# Tuning a minibinder against a Clostridium helix-turn-helix domain

An isoleucine sits on a helix of the target, a helix-turn-helix domain from Clostridium, just where the first and third helices of a 77-residue minibinder lie against it. Around it are a hydrophobic patch, several acidic side chains and a more polar stretch of surface.

Target sequence: MLDNNTTELDNIINNINSESELDNFIKNTLSPIPKLTFSKYLDSLRISKKIKKSELIANADIHRNYGYQILNGTKNPSRDNVLKLCLACKLSIDESNRCLTLAGFNKLYSKNARDGLIIYFINNGYSVIDANLKLAELELELLGNVE

Starting binder: SAAALRAAIEATRRRIAELKRQLDAAKEEFRRGQEGLTEDQDEGPSPEGRRHTDRVQELYHQLYQAFEELMRLARQQ

Every structure and binding outcome here comes from computation, not from experiment. Each mutant is made from, and compared with, the best design so far, called the baseline.

## The helices around target Ile129

Y64E replaces a tyrosine on the binder's third helix that rests against target Asn145. Once Y64E is in the sequence, predicted affinity is far lower, and the baseline stands. The mutant cannot be placed reliably on the target. A plausible reading is that this target loop needs a broad ring against it, which a small, charged glutamate cannot supply.

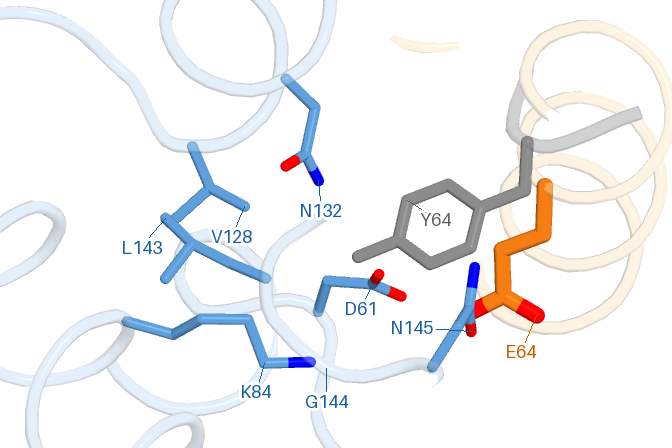
Y64E, with the old side chain in gray, the new one in orange and target residues, including Asp61, Asn132 and Asn145, in blue. Only one of the repeated predictions is pictured each time, with dashes for its possible hydrogen bonds; only those that persist from model to model count as bonds in the text.

Y60Q changes a tyrosine one turn away, which hydrogen-bonds to the backbone of target Ala58 and Asn59 and lies against Asp61 and Ile129. Under Y60Q, the interface is predicted to become stronger, and this mutant becomes the baseline. Glutamine keeps the Ala58 bond and the Asp61 contact, while binder Tyr64 now reaches target Gly144. Other contacts disappear, including the salt bridge from binder Asp54 to target Arg64, so the contacts alone do not explain the gain.

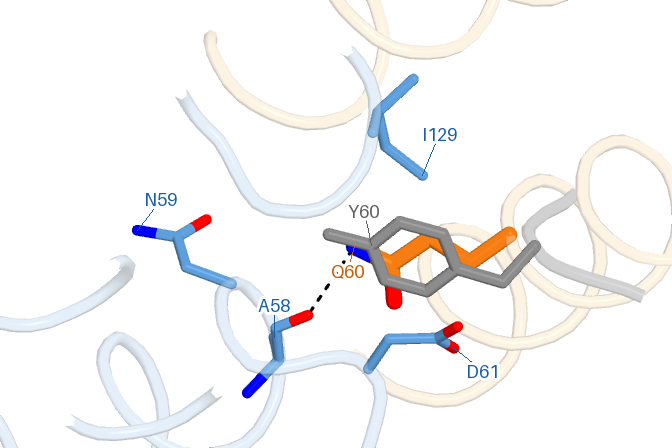
Y60Q beside target Ala58, Asn59, Asp61 and Ile129.

On the first helix, K20W replaces a lysine that lies along target Ile129 and forms a salt bridge with Asp130. With K20W, the modelled complex seems far more loosely bound, and lysine stays. No dependable binding arrangement emerges. The rigid indole is probably too bulky for a space that a flexible chain fits.

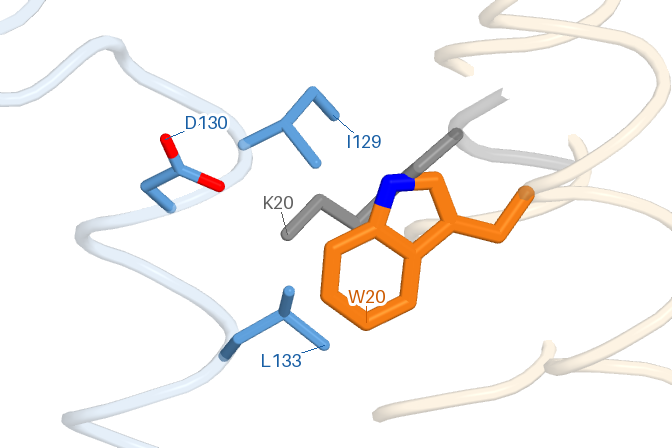
K20W beside target Ile129, Asp130 and Leu133.

A74K lengthens an alanine near the end of the third helix that touches target Glu139. Introduced into the binder, A74K gives a greatly improved predicted affinity and is carried forward. The lysine lies against target Glu137 and Glu139 and forms a salt bridge with Glu137, which binder Leu70 now touches too. A long, positive side chain likely suits this acidic edge by offering both reach and opposite charge.

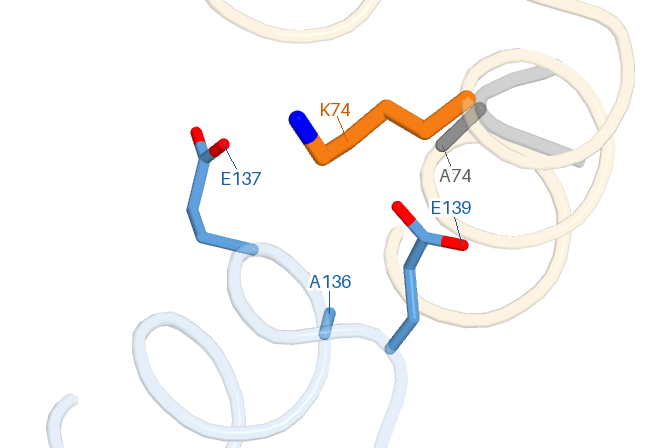
A74K with target Ala136, Glu137 and Glu139.

F67V alters a third-helix phenylalanine seated among target Ile129, Asn132, Leu133, Ala136 and Leu142. Once F67V is in the sequence, affinity is expected to be lower, so phenylalanine remains. Valine only grazes Leu133, Ala136 and Leu142. It seems too short to fill this largely hydrophobic patch, and new polar links from binder Lys27 and Tyr64 to target Asp61 do not make up the difference.

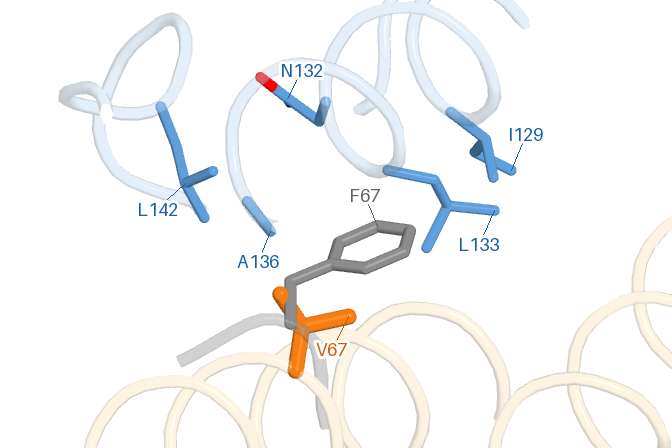
F67V among target Ile129, Asn132, Leu133, Ala136 and Leu142.

## The surface around target Lys53 and Arg64

D42L replaces a second-helix aspartate that hydrogen-bonds to target Ser54 and, through its own backbone, to Arg64 and Tyr68. Under D42L, the computed interface becomes stronger, and the change joins the baseline. Leucine keeps only the backbone bond to Arg64. Binder Phe30 gains contact with target Ala58, binder Glu39 bonds to the backbone of target Lys53, and binder Glu43 trades its salt bridge with Lys53 for a backbone bond to Arg64. The benefit may come from this resettling of the neighbours.

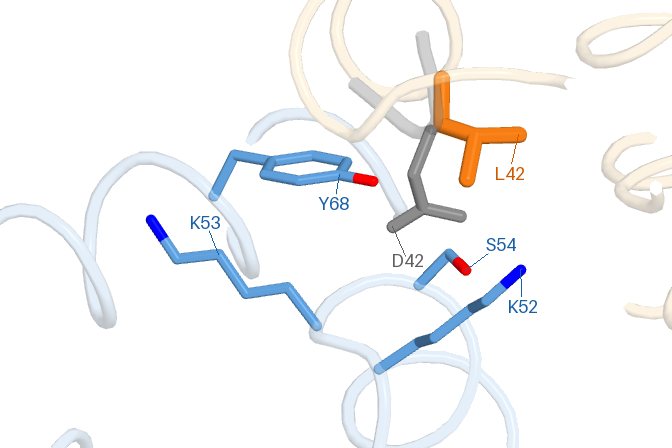
D42L near target Lys52, Lys53, Ser54 and Tyr68.

R50V changes a third-helix arginine that sits close to another positive residue, target Arg64. With R50V, the modelled complex seems about as tightly bound, and the baseline is unchanged. Valine makes no lasting contact with the target. Any repulsion between the arginines is perhaps small, since flexible surface charges can move apart.

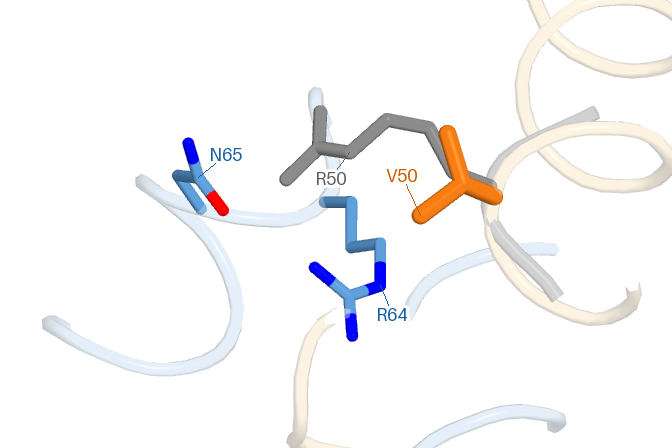
R50V near target Arg64 and Asn65.

E39W replaces the second-helix glutamate that leans on target Lys53 and bonds to its backbone. Introduced into the binder, E39W compromises predicted affinity and is set aside. Tryptophan still touches Lys53 but loses the hydrogen bond, and the backbones of binder Glu43 and Gly44 let go of target Arg64. Despite new bonds to target Lys52 and Tyr68, the large ring probably disturbs how this segment sits.

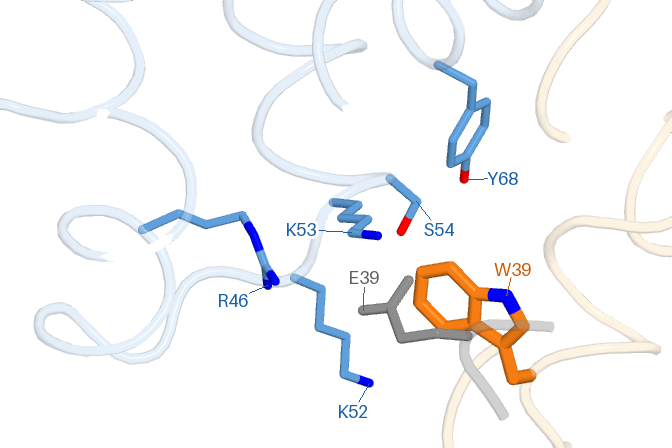
E39W with target Arg46, Lys52, Lys53, Ser54 and Tyr68.

E43Y alters a nearby binder glutamate that rests on target Tyr68 and bonds through its backbone to Arg64. Once E43Y is in the sequence, computed affinity is lower, and glutamate is retained. Tyrosine spreads over target Ser54, Ile57 and Tyr68, but the Arg64 bond goes, as does the bond from binder Glu39 to target Lys53. Extra packing may be poor compensation for losing a negative charge beside this basic surface.

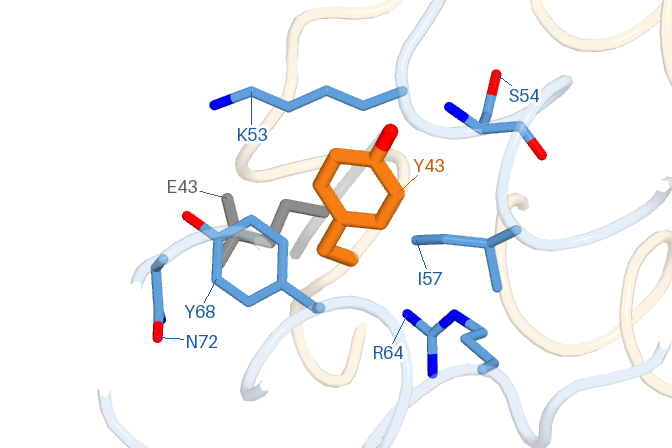
E43Y with target Ser54, Ile57, Arg64 and Tyr68.

## Across the face, from target Leu133 to Ser54

F67Y adds a hydroxyl to the binder ring that sits among target Ile129, Asn132, Leu133, Ala136 and Leu142. Under F67Y, the interface is predicted to become far weaker, and the change is dropped. There is no trustworthy placement to inspect. The hydroxyl likely lacks either room or a hydrogen-bonding partner, and burying an unpaired polar group is costly.

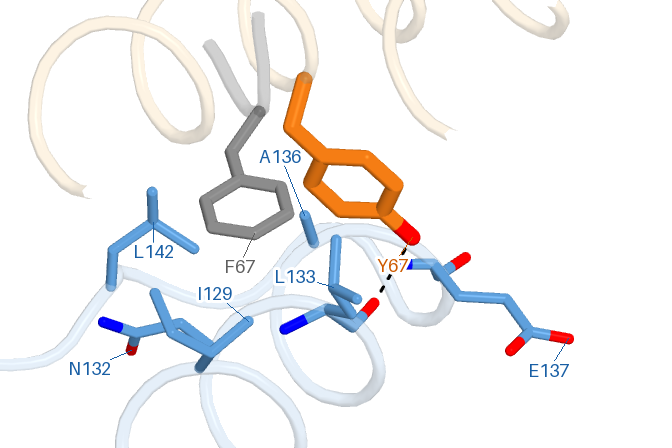
F67Y among target Ile129, Asn132, Leu133, Ala136 and Leu142.

E43Y, T53Y and Q57L come together in one mutant. In the baseline, binder Glu43 contacts target Arg64 and Tyr68, while third-helix Thr53 and Gln57 touch target Arg64 and His63, respectively. With these changes, the modelled complex seems more loosely bound, and none is kept. Binder Tyr43 holds its backbone bond to Arg64 this time, Tyr53 bonds to the backbone of target Ile62 and Arg64, and Leu57 reaches target Val146. These richer contacts do not explain the decline. E43Y is unfavourable alone and may contribute, but the other changes cannot be judged separately.

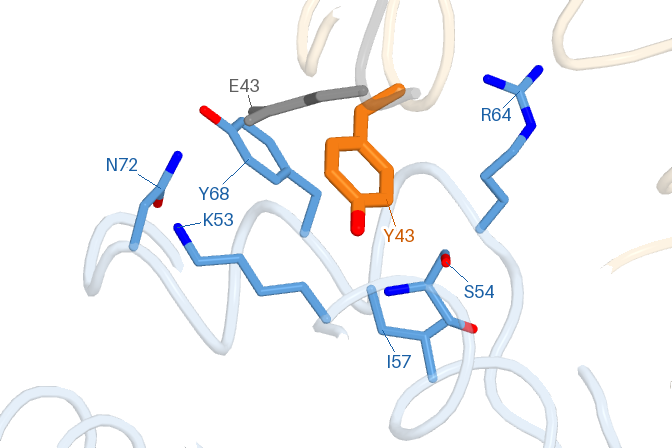
E43Y in the combined mutant, with target Ser54, Ile57, Arg64 and Tyr68.

I16Y replaces a first-helix isoleucine lying against target Leu133. Introduced into the binder, I16Y severely compromises predicted affinity, so isoleucine stays. Tyrosine still meets Leu133, but the whole binder shifts. It gains contacts near target Ala58 and Arg64, while binder Arg13, Lys20 and Lys27 lose their respective holds on target Glu137, Ile129 and Asn59. The larger ring appears to lever the first helix out of position.

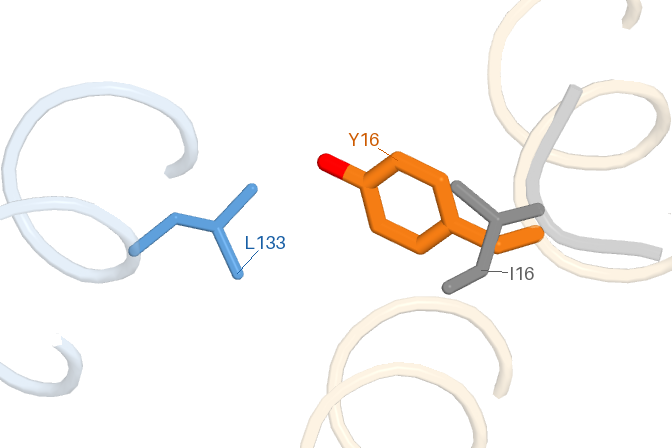
I16Y beside target Leu133, with the two binders superimposed.

Farther along that helix, F30S changes a phenylalanine that covers target Ser54 and Ala58. Once F30S is in the sequence, predicted affinity is essentially unchanged, and the baseline holds. Serine has no persistent contact with the target, which suggests that the ring's packing on these small residues adds little.

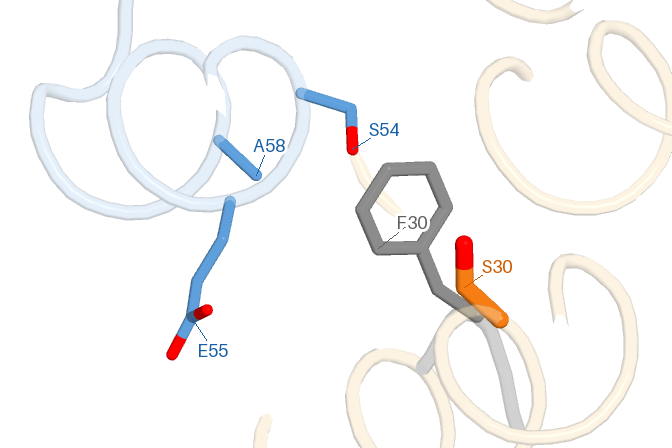
F30S opposite target Ser54, Glu55 and Ala58.

## The patch around target Leu142 and the flanks of the site

G44W, H61Y and M71I are made together. Binder Gly44, in a loop, bonds through its backbone to target Arg64. On the third helix, His61 has no regular target partner, and Met71 lies on target Ala136, Glu139 and Leu142. Under these changes, the interface is expected to become stronger, and all three enter the baseline. Trp44 only brushes Arg64, though binder Pro45 now rests on it. Tyr61 stays clear of the target, and Ile71 keeps the methionine's partners. A reseated loop or a snugger fit at position 71 could be responsible, but no single change can take the credit.

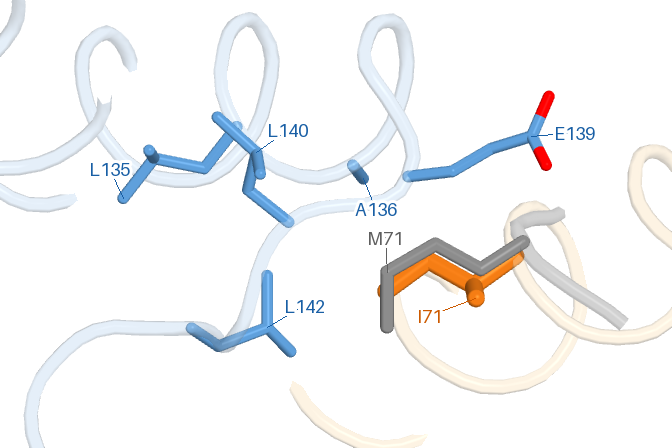
M71I with target Leu135, Ala136, Glu139, Leu140 and Leu142.

Another mutant combines Q34M, E39L and F67Y. Binder Gln34 hydrogen-bonds to target Ser54, Glu39 now forms a salt bridge with target Arg46, and Phe67 occupies the hydrophobic patch. With these changes, the modelled complex seems far more loosely bound, and the baseline is retained. No credible arrangement of the complex is found. F67Y has the same effect alone and is probably sufficient here, leaving the cost of the other two unknown.

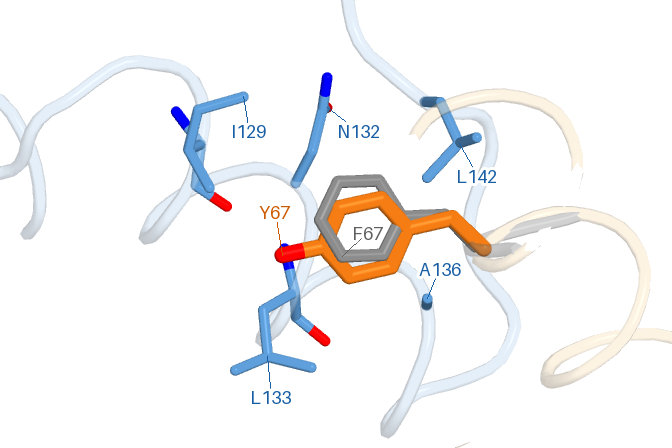
F67Y in the combined mutant, overlaid on the baseline, with target Ile129, Leu133, Ala136 and Leu142.

I71M, K74H and R75N alter the end of the third helix. Binder Ile71 touches target Ala136, Glu139 and Leu142, Lys74 pairs with target Glu137, and Arg75 bonds to the backbone of target Glu139. Introduced together, these changes reduce predicted affinity and are not adopted. Methionine keeps the same partners, but His74 loses Glu137 and Asn75 hardly reaches Glu139. Binder Ile16, Phe67 and Leu70 also lose some packing. Removing positive charge from the acidic edge is a likely cause, although the changes are not tested apart.

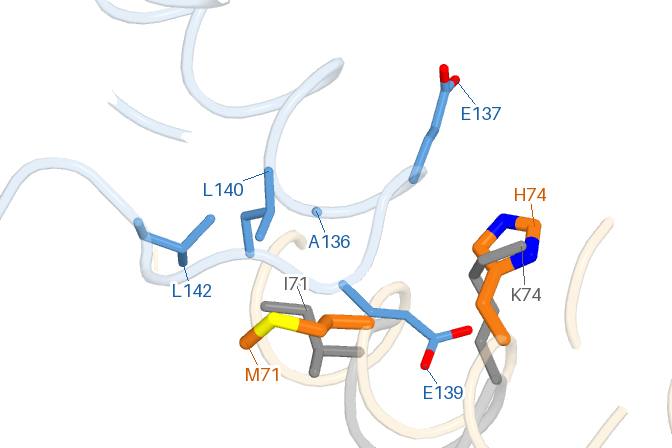
I71M and K74H with target Ala136, Glu137, Glu139 and Leu142.

## The first helix, facing target Asp130 and Glu55

K20H returns to the binder lysine that lies along target Ile129 and pairs with Asp130. Once K20H is in the sequence, computed affinity is about the same, and the baseline keeps lysine. Histidine still touches Ile129, but the salt bridge is gone and binder Ile16 slips off target Leu133. The charge pair therefore seems dispensable, which supports bulk as the problem with tryptophan here.

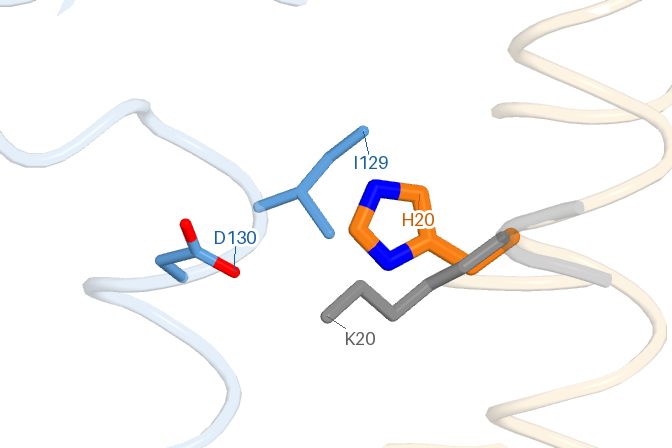
K20H beside target Ile129 and Asp130.

R31N replaces a first-helix arginine in light contact with target Glu55. Under R31N, the predicted interface becomes neither clearly stronger nor weaker, and the change is not carried forward. Asparagine also just skims Glu55, and binder Tyr64 loses its contact with target Asn145 at no evident cost. Opposite charges that scarcely meet probably contribute little.

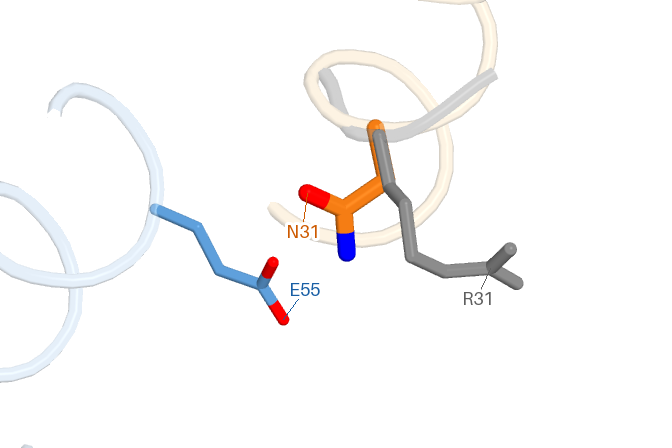
R31N near target Glu55.

## What this target wants from a binder

The best design overall carries D42L, G44W, Y60Q, H61Y, M71I and A74K. Its interface is modelled with confidence, and it is predicted to bind far more strongly than the starting binder.

Final binder: SAAALRAAIEATRRRIAELKRQLDAAKEEFRRGQEGLTEDQLEWPSPEGRRHTDRVQELQYQLYQAFEELIRLKRQQ

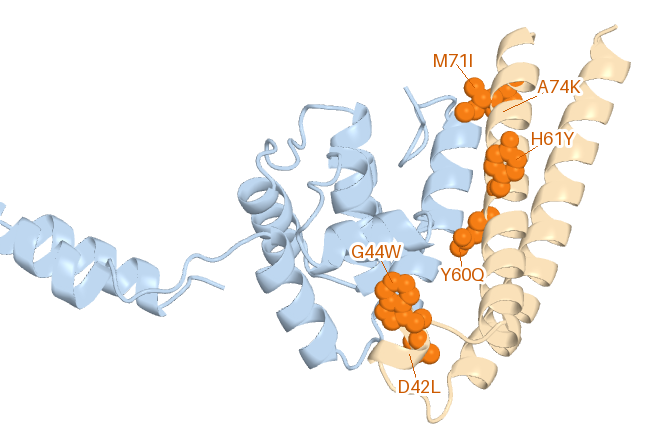
The whole final complex, with the target in pale blue, the binder in pale orange and side chains that differ from the start as orange spheres.

The predictions favor a closely fitted hydrophobic centre. Binder position 67 does best with phenylalanine against target Ile129, Leu133, Ala136 and Leu142, where valine seems too small and tyrosine too long or too polar. Beside it, they favor tyrosine over glutamate at binder position 64, and accept a nonpolar chain such as isoleucine at 71. At the acidic edge formed by target Glu137 and Glu139, they favor long, positive side chains, most clearly binder Lys74 and possibly Arg75.

On the more polar side, the predictions prefer glutamine to tyrosine at binder position 60, leucine to aspartate at 42, and glutamate to the aromatic residues tried at 39 and 43. Positions 30, 31 and 50 tolerate the smaller side chains tested. Along the first helix, the predictions favor moderate size, with isoleucine at 16 and lysine or histidine at 20. Large rings are best avoided at those two positions, where the binder lies close against target Ile129 and Leu133.